Biochemist: What are the molecules, and how does the starting design sit?

The target is a DUF1934 domain-containing protein from Ligilactobacillus faecis: MVVKAQEVTITLKTIQTQANDVEEYDLETKGELFQKGETLYLRYEEELEGQTVKTTFKIKDEQLLLTRRERALSSSLDLRPGQLTTTRYQTQYGALYLEVNCLKYTFKRVDEKTGQLKATYELSNGQEILGKYKLRLQFKA

The binder is a nanobody, numbered sequentially along its chain: DVQLQESGGGLVQAGGSLRLSCAASGSISRLLIVGWWRQAPGKEREFVARININGDIALADSVKGRFTISIDSAENTLALQMNRLKPEDTAVYYCFAFKWKPYWGQGTQVTVSS

A model of the two together, with the target as the first chain:
């Protein structure tokens, strides 16, 4: 059953660690929260590299699927704690595959309109780790 | 940020060869896509060749069999070997890298005389 979308304020922090470099990405924006069956959806727009990107979080207890889509660009990040997954990253400059190793994923919901998720994962090309990521997202109405 | 610097362009007679090189400020082997695009006068920038982080190589149909793209990990450079050059290969050649966003070099002129 699909319920009506609820506007929420989203706070996102992503910390990328790569060898000796640490980068931080912070976002606060408005988005839509809705539930379809047992899956919670969170959608919003963000500015990445000067482009407006539509981002969707499909949130389950033991899986987070993060998709980003812009005209000719798309990616799908499948985070399942303790499991390796493969993502296809499509760009206007070509396609590639990355391995995703989700080390930790937690989702806590305070009520129907308020929650927090955290994830720690590594991206690799199958031979070496390209980066480690810590992601924290909070939403509230 | 990724900084890219091309070298090796110049004037060459049709049928000749040139080797372009591109030096990168960071480790080139950790870039998601690296490659070469070119722009002829009055035309849009067009794809020439690329290597992705998985080692997959793609070349534009117009250069297949004539151009070879490679990475020298020890020198941290991207190369484009251009053989059997034609006047229609005349263009500014740009080194390109993608690491979550595109980065472009300044370009190097290749002129092929008939």

Structural biologist: All structures and binding effects here are computed, not measured. The binder's Ile33, Trp37, Phe96, Phe98 and Pro102 gather around the target's loop residue Tyr93. Its Leu32, Ile53 and Trp100 cover hydrophobic strand residues, while Asn52 and Asn54 hydrogen-bond to the target backbone at Ala95 and Tyr97. This is our first template, the design to beat.

Biochemist: Does Arg30Asn/Lys99His, in CDR1 and CDR3, improve binding, or is it a liability?

Structural biologist: Neither; it's predicted to be neutral. Arg30 forms a salt bridge with target Glu128 and hydrogen-bonds to the backbone of Ile129 and Leu130. Asn30 trades these for a hydrogen bond to Glu128. His99 bonds to target Gln18, which lysine only grazes, perhaps compensating.

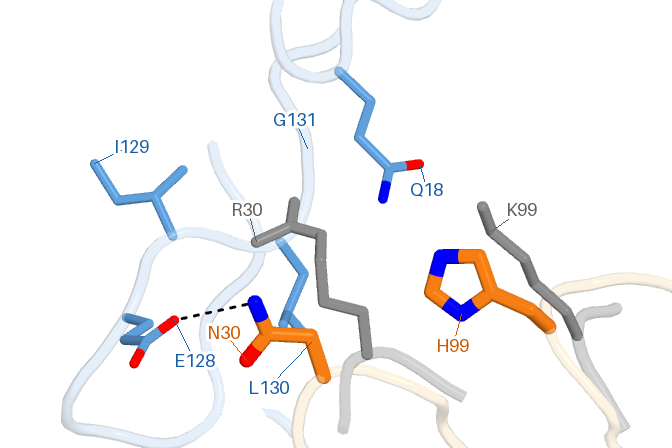
Arg30Asn/Lys99His near target Gln18, Glu128 and Leu130, with old side chains gray, new ones orange and target residues blue. Each close-up shows one of several predicted models, with close polar atoms joined by dashes; the text follows the consensus of the predictions, so the two can differ.

Biochemist: In what direction, if any, would Arg30Leu/Lys99Arg move binding?

Structural biologist: Downward, in the prediction. Leu30 rests against target Gln18 and Leu130 but cannot make arginine's polar bonds, and Arg99 finds no lasting partner. The pose shifts, drawing binder Arg50 off target Gly94.

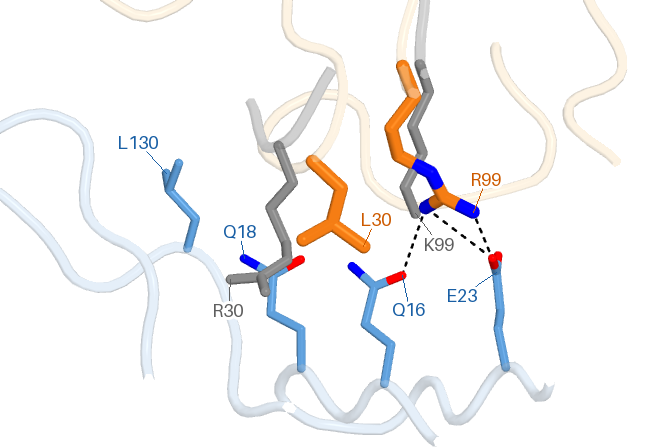
Arg30Leu/Lys99Arg near target Gln18, Glu23 and Leu130, with the old binder overlaid on the new pose.

Biochemist: If Leu32Phe, in CDR1, were built, would it beat the template?

Structural biologist: Probably not; they're predicted to be even. Leucine touches only target Leu96, while the ring also reaches Tyr89 and Leu98. That wider coverage brings no clear benefit here.

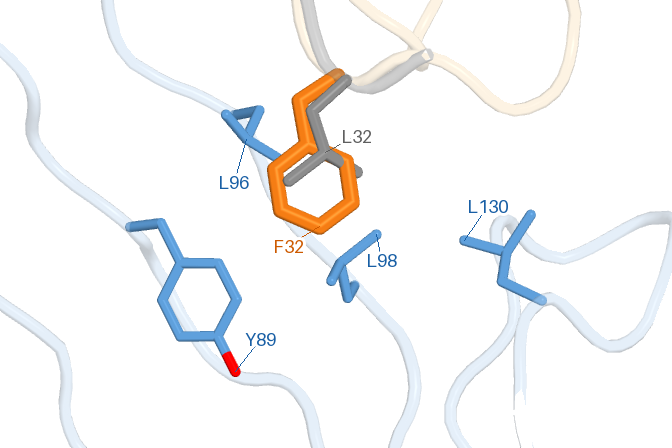
Leu32Phe beside target Tyr89, Leu96 and Leu98.

Biochemist: Does Arg30Lys favour or disfavour binding?

Structural biologist: The model says neither. Lysine keeps the charge but only brushes target Gln18, Glu128 and Ile129, so arginine's salt bridge and backbone bonds appear dispensable.

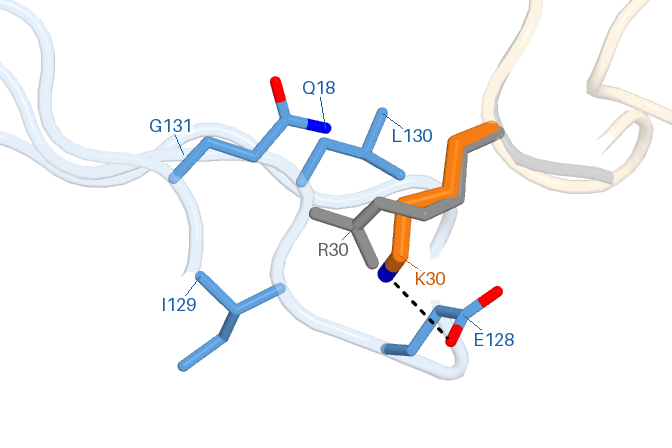
Arg30Lys near target Gln18, Glu128 and Ile129.

Biochemist: Is Arg30Lys/Ile33Val, both in CDR1, a gain, a loss or neutral?

Structural biologist: A large predicted loss. Ile33 lies against target Tyr93, Gly94 and Leu96; the shorter valine keeps only Tyr93, and the pose moves. Since Arg30Lys alone is neutral, Ile33Val is the likely cause.

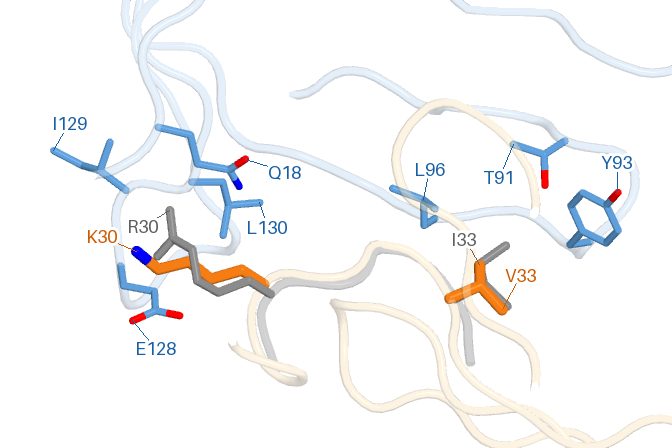
Arg30Lys/Ile33Val near target Tyr93, Leu96 and Glu128.

Biochemist: Does Arg30Leu/Ile53Val, which reaches into CDR2, help or hurt?

Structural biologist: It improves predicted binding and becomes the template. Val53 keeps isoleucine's contacts with target Leu96, Asn125 and Leu130 and adds a backbone hydrogen bond to Asn125, perhaps because it fits closer. Leu30 leans on target Gln18, while binder Ser29 takes over bonding to Glu128. Neither substitution appears alone, so the credit is shared.

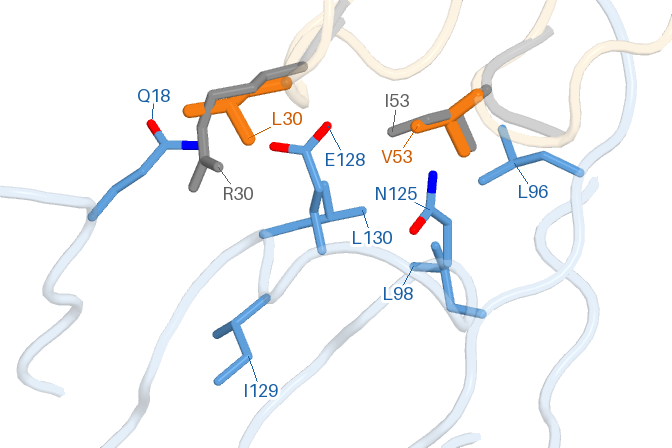
Arg30Leu/Ile53Val near target Gln18, Leu96, Asn125 and Glu128.

Biochemist: Which way would Leu32Phe move binding on this template?

Structural biologist: Upward, by prediction, and it is carried forward. The ring extends from target Leu96 to Tyr89, Leu98 and now Leu130. Binder Lys99 also bonds to the Leu130 backbone, and binder Asp1 to target Glu23. The same substitution was neutral earlier, so its value seems to depend on its neighbours.

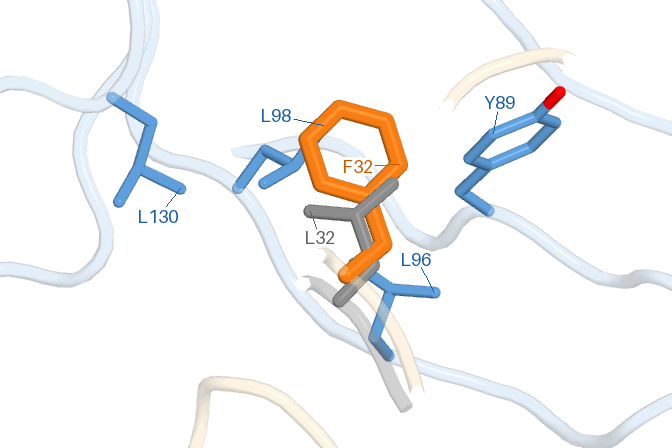
Leu32Phe among target Tyr89, Leu96, Leu98 and Leu130.

Biochemist: Would Phe98Gly, in CDR3, outdo the template?

Structural biologist: Probably not; it's predicted to fall far short. Phe98 covers target Tyr89, Thr91 and Tyr93, and glycine has no side chain to replace it. The new bonds from binder Asp1 and Lys99 vanish too, suggesting the ring also steadies the binder's position.

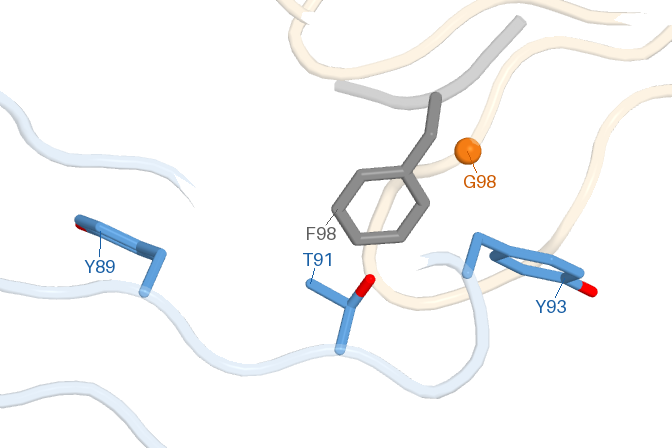
Phe98Gly opposite target Tyr89, Thr91 and Tyr93.

Biochemist: Is Lys101Arg, also in CDR3, favourable or unfavourable?

Structural biologist: Neither, as modelled. Lysine rests against Glu49 in a target loop, and arginine makes a salt bridge with it. Competition from water may cancel the benefit.

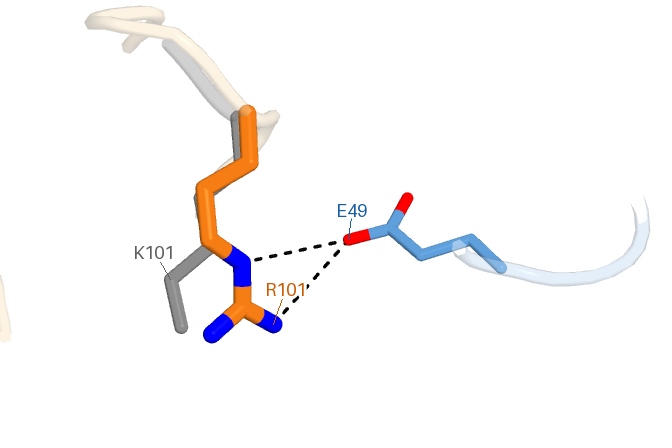
Lys101Arg beside target Glu49.

Biochemist: How would you label Arg50Asn/Phe96Tyr, in CDR2 and CDR3?

Structural biologist: A large computed loss. Arg50 only skims target Tyr93 and Gly94, while Phe96 presses on Tyr93. Neither replacement holds a contact, and in the altered pose binder Ile33 loses its partners. Either substitution could be responsible.

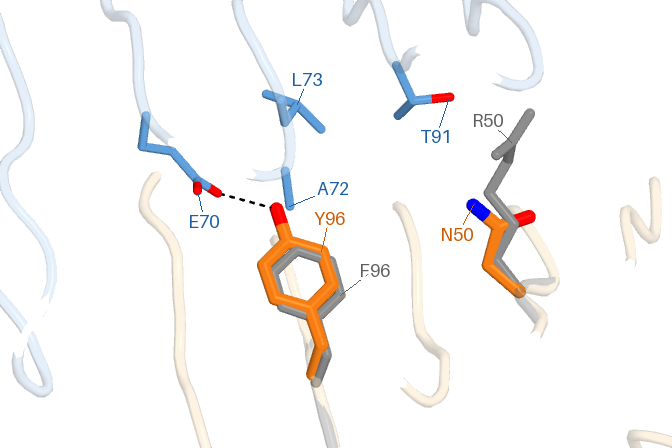
Arg50Asn/Phe96Tyr near target Glu70, Leu73 and Thr91, with the old binder overlaid on the new pose.

Biochemist: Is Trp100Met, in CDR3, an improvement or a liability?

Structural biologist: Neither; predicted binding holds. Tryptophan contacts target Tyr89, Leu123 and Tyr133, hydrogen-bonding to the last. Flexible methionine settles against Gln16, Tyr25 and Tyr133 instead, so this site seems to accept another large hydrophobic group.

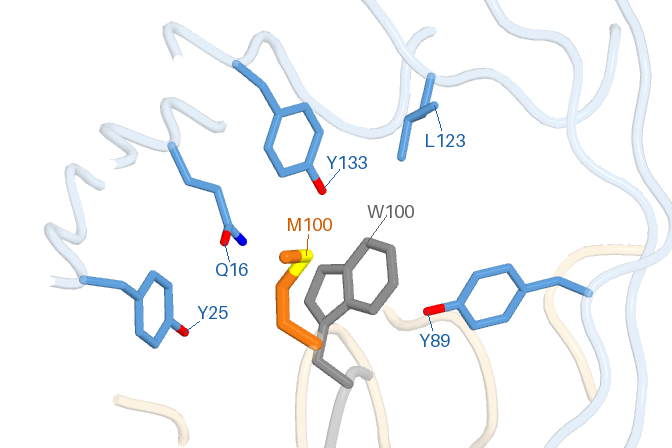
Trp100Met among target Gln16, Tyr25, Tyr89 and Tyr133.

Biochemist: Where would Arg50Leu alone take binding?

Structural biologist: Sharply downward, the model says. Leucine just grazes target Thr91 and Leu96, the binder repositions, and its Leu30 leaves target Glu128 and Leu130. Arginine's faint contacts don't explain so large an effect; it may help maintain the pose.

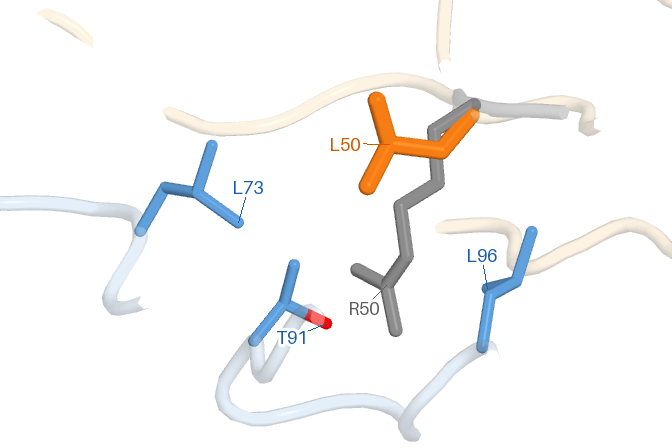
Arg50Leu near target Leu73, Thr91 and Leu96, with the old binder overlaid on the new pose.

Biochemist: Would a Phe98Tyr variant beat the template?

Structural biologist: Most likely, yes, according to the prediction, and it becomes the template. The ring keeps target Thr91 and Tyr93 but leaves Tyr89, and binder Trp100 gains a backbone hydrogen bond to target Arg68. The hydroxyl has no evident partner, so the benefit may come from a small adjustment of CDR3.

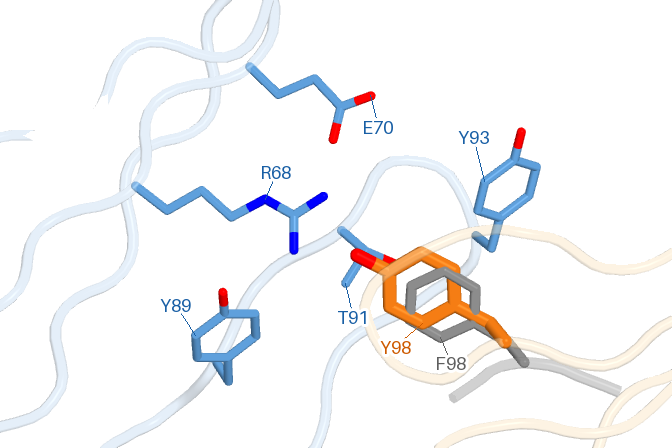
Phe98Tyr near target Arg68, Thr91 and Tyr93.

Biochemist: Does Phe32Gly work for or against binding?

Structural biologist: Strongly against, in the prediction. The ring covering target Leu96, Leu98 and Leu130 is gone, and no reliable binding arrangement emerges. That greasy patch presumably needs filling.

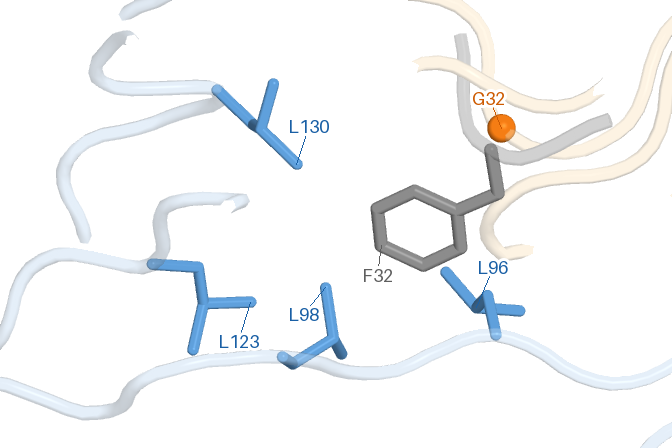
Phe32Gly near target Leu96, Leu98 and Leu130, with the variant overlaid on the template's pose.

Biochemist: Gain, loss or neutral for Phe32Tyr/Tyr98Trp?

Structural biologist: A large predicted loss. Both rings keep their partners, and Tyr32 even hydrogen-bonds to target Tyr133. But binder Trp100 loses its Arg68 bond and its packing against Tyr133. Added bulk at either position may displace it.

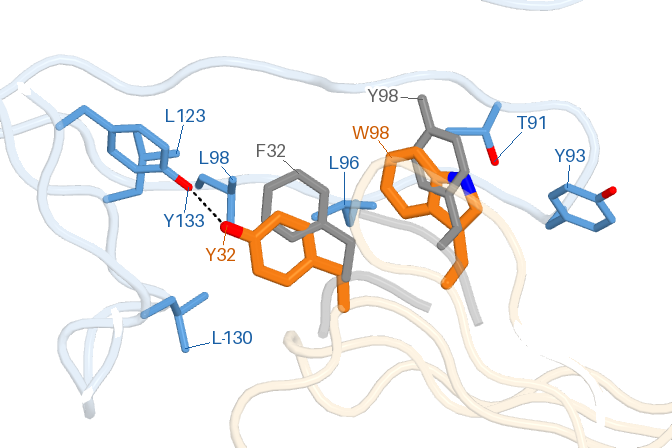
Phe32Tyr/Tyr98Trp near target Tyr93, Leu96, Leu130 and Tyr133.

Biochemist: Does Phe32Ile/Tyr98Phe strengthen or weaken binding?

Structural biologist: It's predicted to weaken it greatly. Phe98 still touches target Thr91 and Tyr93, but Ile32 keeps only Leu96, giving up Leu98 and Leu130. Binder Lys99 loses its backbone partner too. The shorter reach is a plausible cause, though Tyr98Phe also undoes an earlier gain.

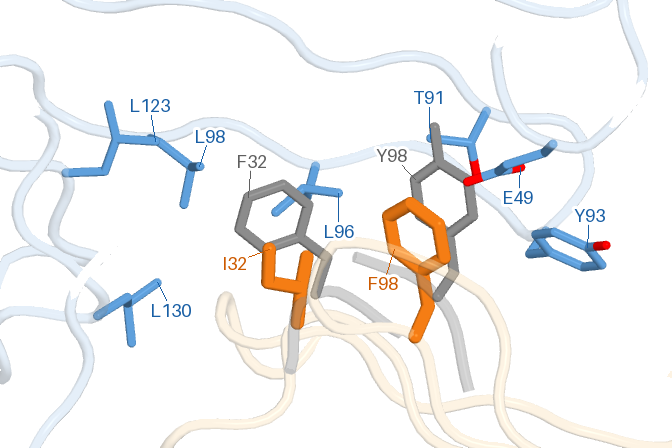
Phe32Ile/Tyr98Phe near target Thr91, Tyr93, Leu96 and Leu130.

Biochemist: In what direction would Phe32Leu with CDR3's Pro102Ile move binding?

Structural biologist: Far downward, as computed. Leu32 likewise reaches only target Leu96. Ile102 keeps proline's contact with Tyr93 but loses Glu49, and binder Phe96 comes off Tyr93. Losing proline's rigidity may compound the thinner packing, but the effects can't be separated.

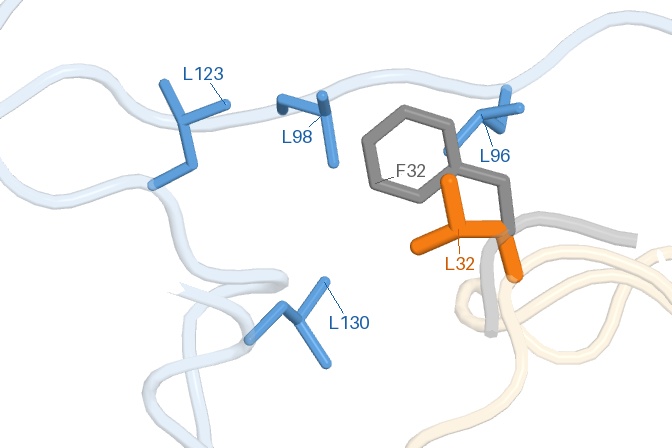
The Phe32Leu substitution near target Leu96, Leu98 and Leu130.

Biochemist: Would Ile33Met/Asn52Ala, in CDR1 and CDR2, surpass the template?

Structural biologist: Probably not; it's expected to fall far short, with no dependable pose. Branched Ile33 fits against target Tyr93, Gly94 and Leu96, which flexible methionine may not reproduce. Alanine cannot make Asn52's hydrogen bond to the target's Ala95 backbone. Either change could matter.

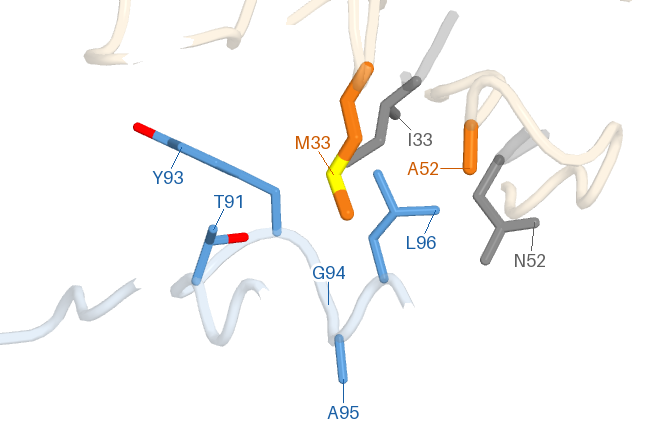
Ile33Met/Asn52Ala near target Tyr93, Ala95 and Leu96.

Biochemist: Which design comes out best?

Structural biologist: The one carrying Arg30Leu/Leu32Phe/Ile53Val/Phe98Tyr, with a confidently modelled interface and far better predicted binding than the start.

Its sequence is: DVQLQESGGGLVQAGGSLRLSCAASGSISLLFIVGWWRQAPGKEREFVARINVNGDIALADSVKGRFTISIDSAENTLALQMNRLKPEDTAVYYCFAYKWKPYWGQGTQVTVSS

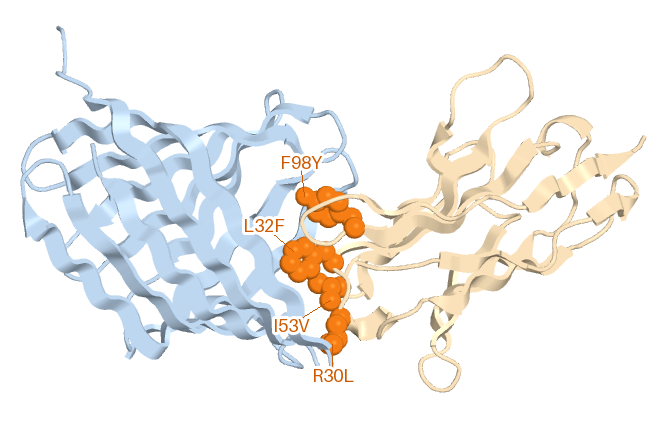
The final complex, with the target pale blue, the binder pale orange and side chains that differ from the start as orange spheres.

Biochemist: So what does this target want from a binder?

Structural biologist: The predictions favour hydrophobic coverage of two neighbouring sites. The target's Leu96, Leu98 and Leu130 suit phenylalanine at binder position 32, alongside Val53 and Leu30. Its Tyr93 region suits Ile33, Phe96, Pro102 and a ring at 98, with tyrosine the best tried. The binder's Asn52 and Asn54 supply hydrogen bonds to the target backbone, and Arg50 is worth keeping despite its light contact.

Binder position 100 accepts tryptophan or methionine, and salt bridges from 30 or 101 bring no clear advantage. The predictions argue against shrinking 32, 33 or 98, enlarging both rings at 32 and 98 together, or trusting an extra contact that disturbs the surrounding fit.